# A minibinder against a bacterial PAS domain-containing protein

The binder covers a surface formed by the target's β-strands, a neighboring helix and adjoining loops. The strands present hydrophobic and aromatic side chains among polar ones, while the helix is rich in arginine. The target is a bacterial PAS domain-containing protein, possibly just one domain of it, and the binder is a helical design of 94 residues.

Target sequence: MSDINEYIRAEELLRDEVAWRRMLVDQSRDGIVVLDEEGKVYEANIAFARMLGYSMEEMPFLYVWDWESQYSRTEILGMLESVDKSGDHFETRHRRKDGTDYEVEISTNGAEYGGKKLVFCVCRDVTERNQAHREREALIGELKRALAEIRALRGILPICSFCKKVRDDDGYWEQVDVYIQEHLQADVTHGVCPECMREHYPEIANGDEQD

Starting binder: SNLFNRMVDFFQGLSEEEQKEFIRRFMELELEAESYDDLMKALIELLQEFGFDFGGEPIDEDDEDEEAQEMFRMHLSIFIIFMRIAAAEELAKQ

Backbone model:
């Protein structure tokens, strides 16, 4: 009886010390959350709780739909059911406790322990990366437009040798009149050259043939 | 399969006595570690001691492939959580 009580007390002290050490040394940059088959939080690290703005004490009472703001509950449950050892990788949006959203990159891995299926999710806040990418793409578009204007001013147009279409900056081939109207700030009018007049309207073209 | 699953399969393929000893050793590593990086290094050594083959994984931080290094550390982080779950379950049996 007393030996059993000392053993139980020692185990409780070890559990408490291990939990305290985890709080001191846990410096993972990525948020990690473990979900059961019902979408309930089984375990989460400090980084994940901080990303969402919840306390560690709140985490065990949450379900994935408390923070997942892009997918419906039905879609989430389907994803949890289908995840296997291969895992999945995708981007989504998470909602913090204060109601603000952020963009997140998720890697999932399924694993079984004690007959339970658990889904391990690694979450990385990618808001700054995605914003920088969008800004870079906008600048690239602006640069391409400026270069097309410079090429047009210098009189160099990329023309197909066979069909005589002009390639725009996005790689699409357009008729010359469309390209000129869209890119060179010029109005285009249409007429018929003398050669085409003779070919398509010979009665008119023959009258113009004197000398 | 990915590194995380290889480590889980390896652990679950150990005998029951070896699993308990691995868990005990892991809990000692958590008590002794001075940083998360120390814990990861010690865990790598523990896995190798029990016979796990990392193969071509970028164990050293000197690996120039930053993407591979990041994936390696991610899988180790997940495995640490898995081991914490295993340790908690083992303690609850007692």
């Amino acid at each position: 009886m007393s030996d059993i009580n000392e053993y139980i007390r020692a185990e409780e002290l070890l559990r408490d010390e291990v939990a305290w050490r985890r709080m001191l040394v846990d410096q993972s940059r990525d948020g990690i959350v473990v979900l059961d088959e019902e979408g309930k939080v089984y375990e989460a690290n400090i980084a994940f709780a901080r990303m969402l703005g919840y306390s560690m004490e709140e985490m065990p009472f949450l379900y994935v739909w408390d923070w997942e703001s892009q997918y419906s509950r039905t879609e989430i449950l389907g994803m949890l059911e289908s995840v296997d050892k291969s895992g999945d990788h995708f981007e989504t949006r998470h909602r913090r406790k204060d109601g603000t959203d952020y963009e997140v990159e998720i890697s999932t891995n399924g694993a079984e322990y004690g007959g339970k299926k658990l889904v391990f999710c690694v979450c990385r806040d990618v808001t700054e990366r995605n914003q920088a990418h969008r800004e870079r793409e906008a600048l690239i578009g602006e640069l391409k437009r400026a270069l097309a204007e410079i090429r047009a001013l210098r009189g160099i147009l990329p023309i197909c040798s066979f069909c005589k279409k002009v390639r725009d900056d996005d790689g699409y081939w357009e008729q010359v009149d469309v390209y000129i109207q869209e890119h060179l700030q010029a109005d285009v009018t249409h007429g018929v050259c003398p050669e085409c007049m003779r070919e398509h309207y010979p009665e008119i073209a023959n009258g113009d043939e004197q000398d | 399969s990915n590194l995380f699953n290889r480590m889980v399969d390896f652990f679950q393929g150990l005998s029951e006595e070896e699993q308990k000893e691995f868990i005990r050793r892991f809990m000692e590593l958590e008590l002794e570690a001075e940083s998360y990086d120390d814990l990861m290094k010690a865990l790598i050594e523990l896995l190798q001691e029990f016979g796990f083959d990392f193969g071509g994984e970028p164990i050293d931080e000197d690996d120039e492939d930053e993407e591979a290094q990041e994936m390696f550390r991610m899988h180790l982080s997940i495995f640490i959580i898995f081991m914490r779950i295993a340790a908690a379950e083992e303690l609850a049996k007692q």

All structures here are models, and every effect on binding is calculated rather than measured. Each variant is compared with the parent sequence, meaning the best design up to that point. Substitutions always refer to the binder.

## The first two helices

The first variant combines F4Y, E30D and L31N. Binder Phe4 rests on target Asn109, Ala111 and Phe120. Glu30 only grazes the target helix, where Leu31 contacts Glu17 and hydrogen-bonds through its backbone to Arg21. The result is a large predicted loss, and the starting sequence is kept. The variant cannot be placed reliably on the target, so its contacts are unknown. An added hydroxyl may fit poorly at position 4, but no substitution is tested alone.

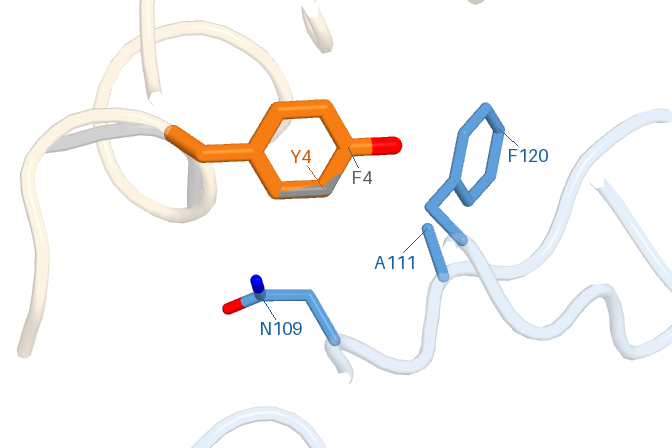
F4Y laid onto the earlier pose near target Asn109, Ala111 and Phe120, with the old side chain gray, the new one orange and target residues blue. Dashes in these pictures mark polar contacts in a single prediction; the text goes by what most predictions agree on, which may be fewer bonds.

## Helix 4 and the loop before it

I78Q replaces a helix 4 isoleucine that lies against target Phe120 and Val122. This variant ranks better and becomes the parent sequence. Gln78 keeps those contacts and adds hydrogen bonds to target Asn109 and the backbone of Ser107 and Phe120. Its amide probably satisfies polar groups beside the hydrophobic patch, which isoleucine cannot do.

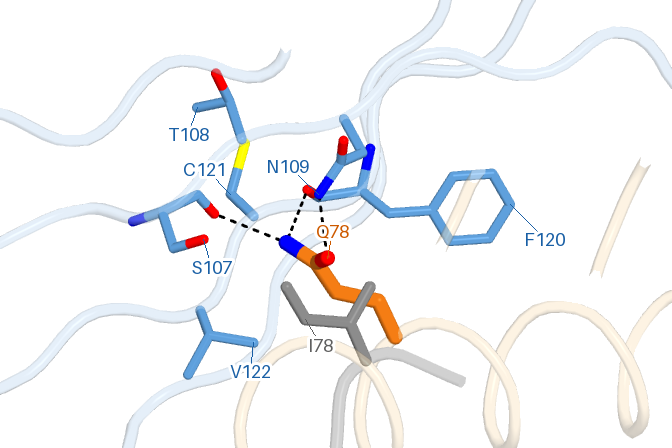
I78Q with target Ser107, Asn109, Phe120 and Val122.

E61P alters a loop glutamate that has no lasting contact with the target. The ranking is essentially unchanged, and the substitution is dropped. Pro61 also stays clear of the target. Elsewhere, binder Ile85 gains contact with Tyr113 while Met74 loses Ser107.

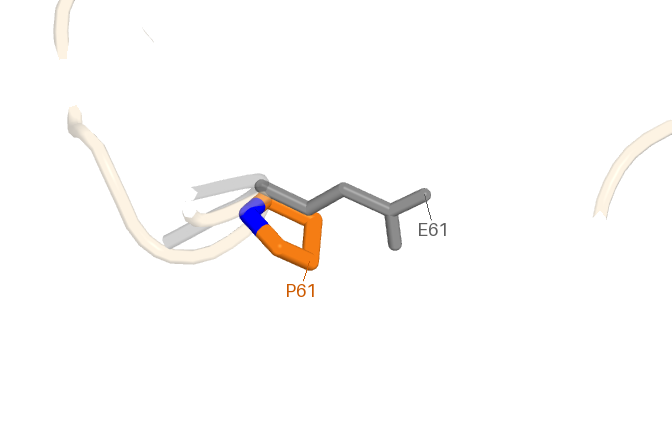
E61P, with no target residue close enough to draw.

A86M lengthens a helix 4 side chain that touches target Tyr113. The variant is predicted to bind more weakly, so Ala86 stays. Methionine still reaches Tyr113, but binder Phe82 no longer does, suggesting that the long side chain disturbs its neighbor's packing.

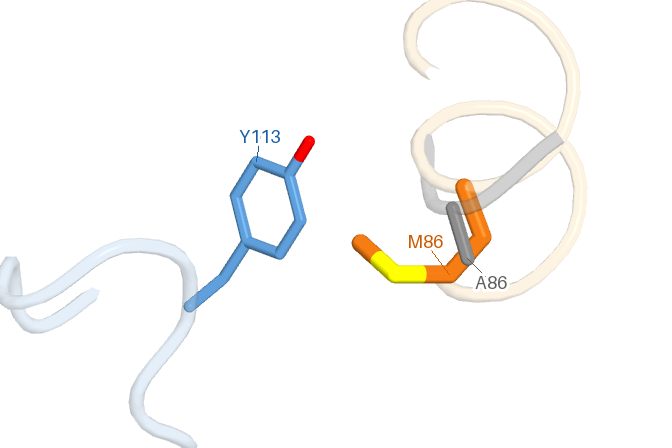
A86M beside target Tyr113.

## The N-terminus and helix 4

S1E, N2S and I81M come together. Binder Ser1 has no stable partner, Asn2 hydrogen-bonds to target Asn109, and Ile81 sits on Ile32 and Phe120. This combination ranks far better and is adopted as the parent sequence.

Glu1 forms a salt bridge with target Lys85. Ser2 keeps the bond to Asn109, adds hydrogen bonds to the Lys85 backbone and touches Ser86. Met81 retains the isoleucine's partners and extends to Glu43. A better-anchored terminus and a longer, flexible side chain on the strands could both contribute, but their shares cannot be separated.

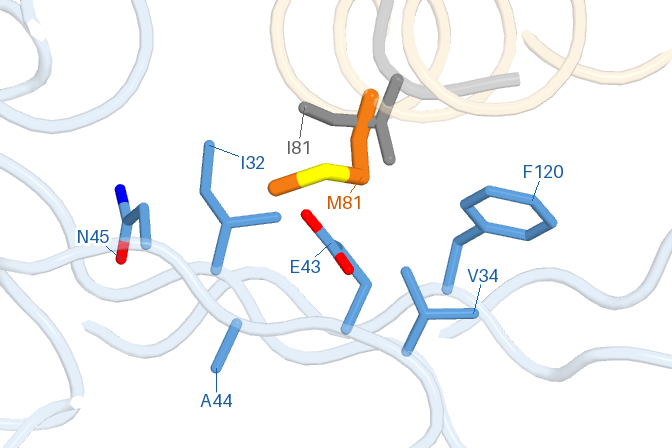
I81M among target Ile32, Val34, Glu43, Asn45 and Phe120.

N5S, E70D and E89D each shorten a polar side chain. Binder Asn5 touches target Lys85, Glu70 pairs with Arg124, and Glu89 contacts Tyr113 while pairing with Lys116. The outcome is a predicted gain, and all three enter the parent sequence.

Ser5 hydrogen-bonds to the Lys85 backbone, Asp70 preserves the Arg124 salt bridge, and Asp89 trades Lys116 for a hydrogen bond to Tyr113. Farther off, binder Glu30 pairs with Arg22 and Leu31 gains contacts on the target helix, while a few other contacts lapse. Shorter side chains may hold their polar bonds with less flexibility to lose, though none can be credited individually.

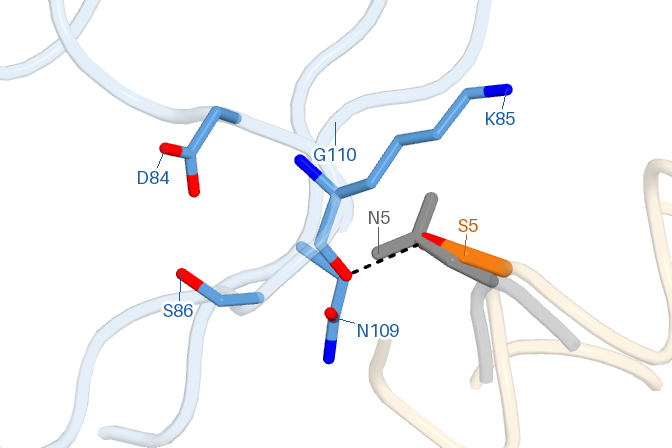
N5S near target Lys85, Ser86 and Asn109.

## The strand face around target Phe120

The next variant carries F4H, S77V and F82Y. Binder Phe4 covers target Asn109, Ala111 and Phe120, Ser77 brushes Ile32 and Val122, and Phe82 lies on Tyr113 and Phe120. It ranks far worse and is discarded.

His4 loses Ala111, although Val77 now rests on Ile32 and Tyr82 adds Ala111. The salt bridge from binder Glu30 to Arg22 also disappears. More polar rings may be costly on this hydrophobic surface. That would fit the earlier F4Y variant too, but neither isolates position 4.

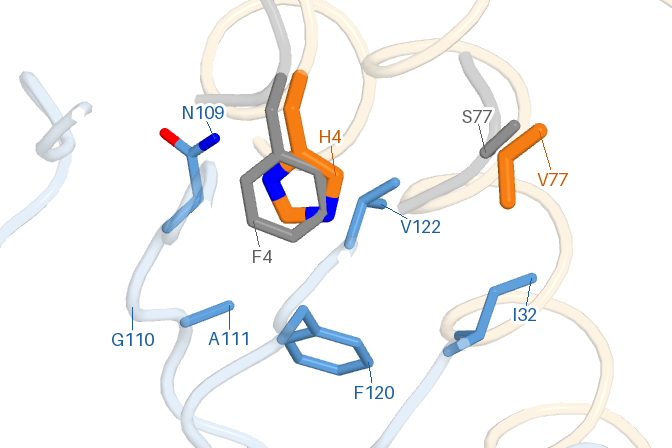
F4H and S77V with target Ile32, Asn109, Ala111, Phe120 and Val122.

## The target helix and the interface rim

L31E puts a charge in place of a leucine that touches target Leu14, Glu17 and Val18 and makes a backbone hydrogen bond to Arg21. Predicted binding holds level, and the parent sequence stands. Glu31 has no persistent target contact, so the leucine's interactions appear to contribute little.

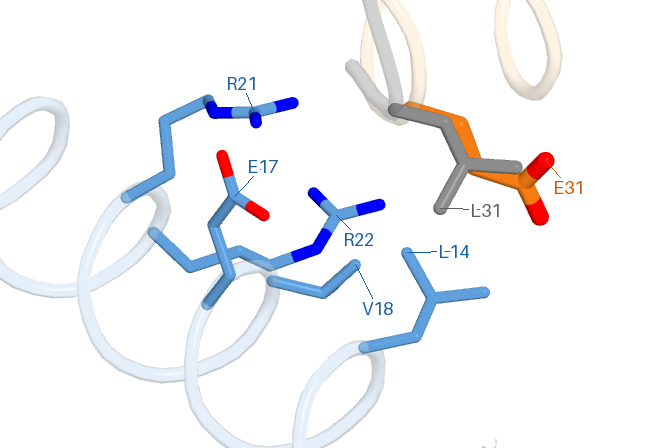
L31E near target Leu14, Glu17, Val18 and Arg21.

S2T, A86V and L91W all add bulk. Binder Ser2 hydrogen-bonds to target Asn109 and the Lys85 backbone, while Ala86 and Leu91 only skim Tyr113 and Arg15, respectively. The variant ranks about the same and is not retained. Thr2 preserves the hydrogen bonds, Val86 settles against Tyr113, and Trp91 remains marginal. In this setting, position 86 seems to accommodate valine, which is shorter than the methionine tried earlier.

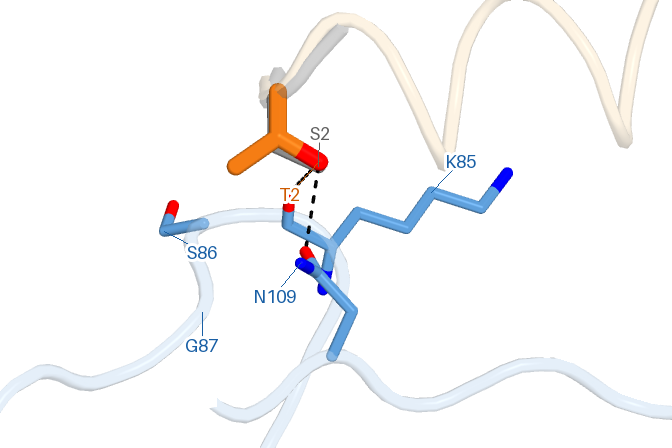
S2T with target Lys85, Ser86 and Asn109.

H75M replaces a histidine in faint contact with target Asn109. There is no clear predicted gain or loss, so His75 stays. Met75 is equally peripheral. The binder shifts, with Leu39 reaching target Leu24 while Glu30 and Leu31 give up contacts on the target helix, and these changes may offset one another.

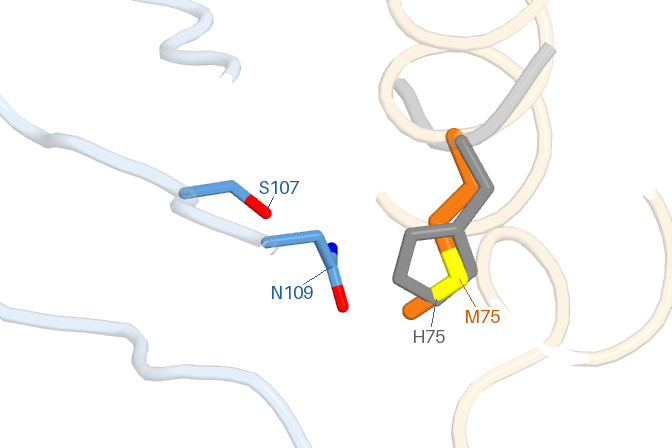
H75M near target Ser107 and Asn109.

## The terminal anchor and the patch around target Tyr113

E1R, L31N and I85L affect separate regions. Binder Glu1 pairs with target Lys85, Leu31 lies on the target helix, and Ile85 contacts Val34, Tyr42, Glu43, Tyr113 and Phe120. The variant ranks alongside the parent sequence, which is kept.

In a shifted pose, Arg1 touches Lys85 without a salt bridge and Asn31 disengages. Leu85 keeps most of the isoleucine's partners, losing Val34 but adding a backbone hydrogen bond to Tyr113. Leucine thus seems an adequate replacement. The tolerance of L31N here also makes it a less likely cause of the first variant's predicted loss.

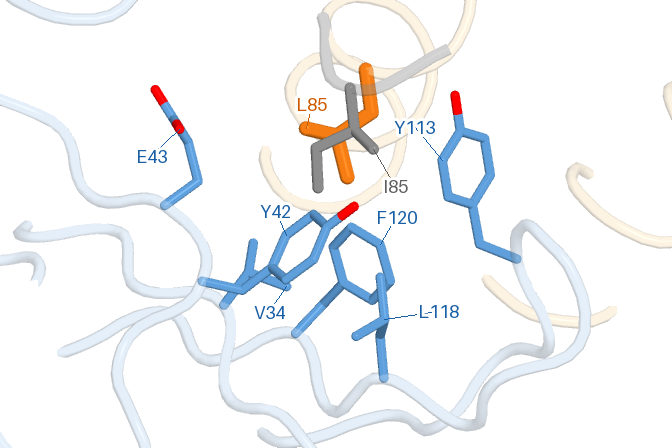
I85L among target Val34, Tyr42, Glu43, Tyr113 and Phe120.

Another variant brings E1Q, Y36F and A68E. Binder Glu1 pairs with target Lys85, Tyr36 rests on Val25, and Ala68 has no regular partner. Predicted binding is little changed, and none is carried forward. Gln1 still touches Lys85, Phe36 adds Arg29 to its Val25 contact, and Glu68 stays off the target. Again, the salt bridge at position 1 looks dispensable.

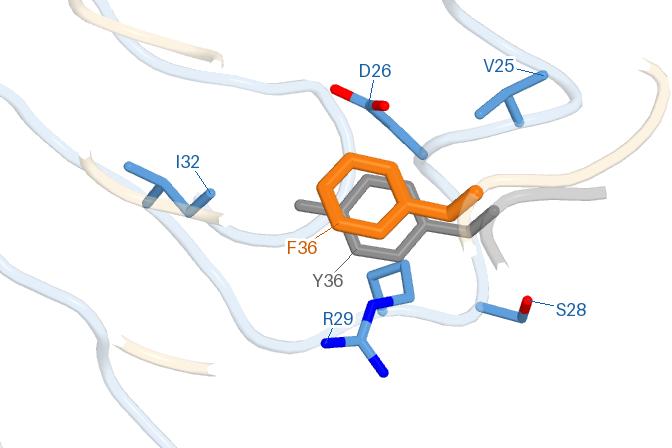
Y36F near target Val25, Asp26 and Arg29.

## Helix 2, the following loop and the end of helix 4

M27F, E32L and S35K lie at the margin. Binder Met27 makes no consistent contact, while Glu32 and Ser35 just graze target Arg21 and Val25, respectively. The ranking stays comparable, leaving the parent sequence in place. Phe27 brushes Glu17, Leu32 loses touch, and Lys35 skims Leu24 and Gln27. The binder moves, exchanging contacts with Val18, Arg21 and Arg22 for others with Leu24 and Gln27, which suggests that this flank has several similarly favorable arrangements.

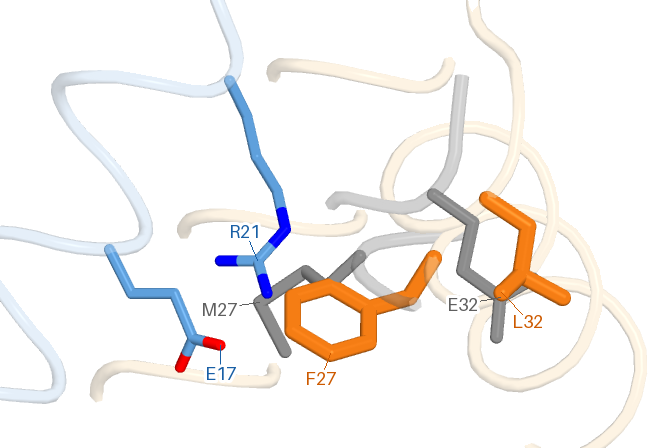
M27F and E32L beside target Glu17 and Arg21.

E30I, I85P and A86N are made together. Binder Glu30 pairs with target Arg22, Ile85 spans the patch from Val34 to Phe120, and Ala86 lightly meets Tyr113. The variant is predicted to bind much more weakly and is set aside.

The pose shifts, with Ile30 on Trp20 and Asn86 on Tyr113. Pro85 contacts only Tyr113. Proline covers less surface and lacks the backbone NH that a helix needs, so it is a plausible cause, especially as other variants lose the Arg22 salt bridge without ranking worse. The substitutions are not tested separately, however.

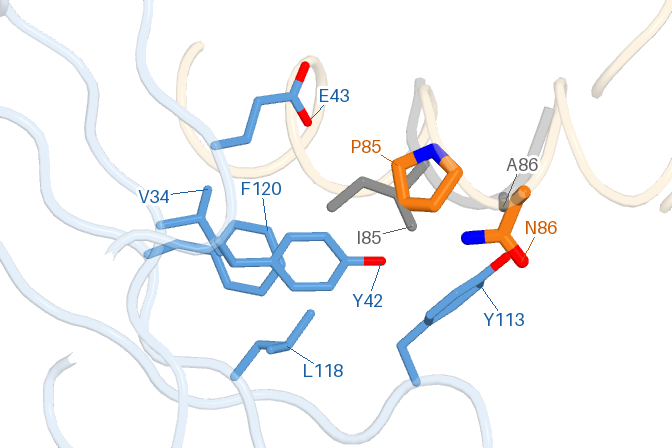
I85P and A86N with target Val34, Tyr42, Tyr113 and Phe120.

S35D adds a negative charge to a loop serine that scarcely reaches target Val25. It leaves the ranking much as it was and is not adopted. Asp35 makes the same faint contact and finds no charged partner.

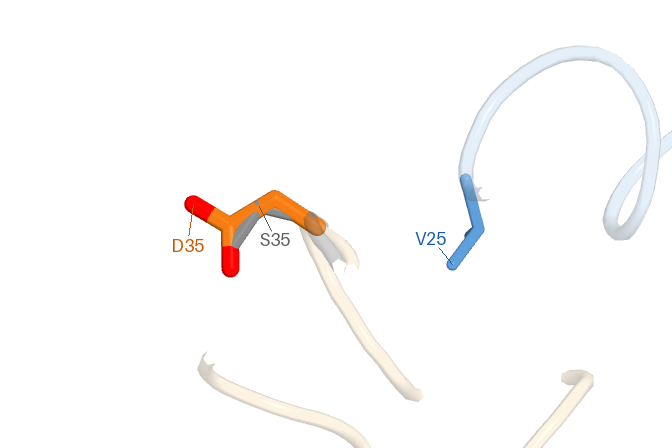
S35D beside target Val25.

## What the target wants from a binder

The best design carries S1E, N2S, N5S, E70D, I78Q, I81M and E89D, and ranks far better than the start, with a confidently modelled interface.

Final binder: ESLFSRMVDFFQGLSEEEQKEFIRRFMELELEAESYDDLMKALIELLQEFGFDFGGEPIDEDDEDEEAQDMFRMHLSQFIMFMRIAAADELAKQ

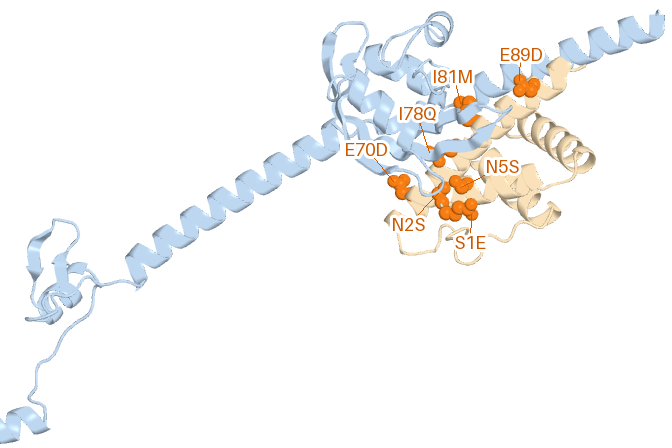
The final complex, with the target pale blue, the binder pale orange and side chains that differ from the start as orange spheres.

The predictions favor hydrophobic coverage of the strand face around target Phe120, supplied by binder Phe4, Met81, Phe82 and isoleucine or leucine at position 85. Beside this patch they favor glutamine at position 78, the only predicted gain traced to a single substitution, which combines packing with hydrogen bonds.

Short polar side chains suit the edges, with support from combined substitutions only. Serine or threonine at binder position 2 and serine at position 5 engage the target's Lys85 backbone, while Asp70 meets Arg124 and Asp89 meets Tyr113. The charge at position 1 and the flank facing the target helix appear more permissive.

The predictions argue against methionine at position 86, where a small side chain is the safer choice. Less directly, they also disfavor more polar rings at positions 4 and 82 and proline at position 85.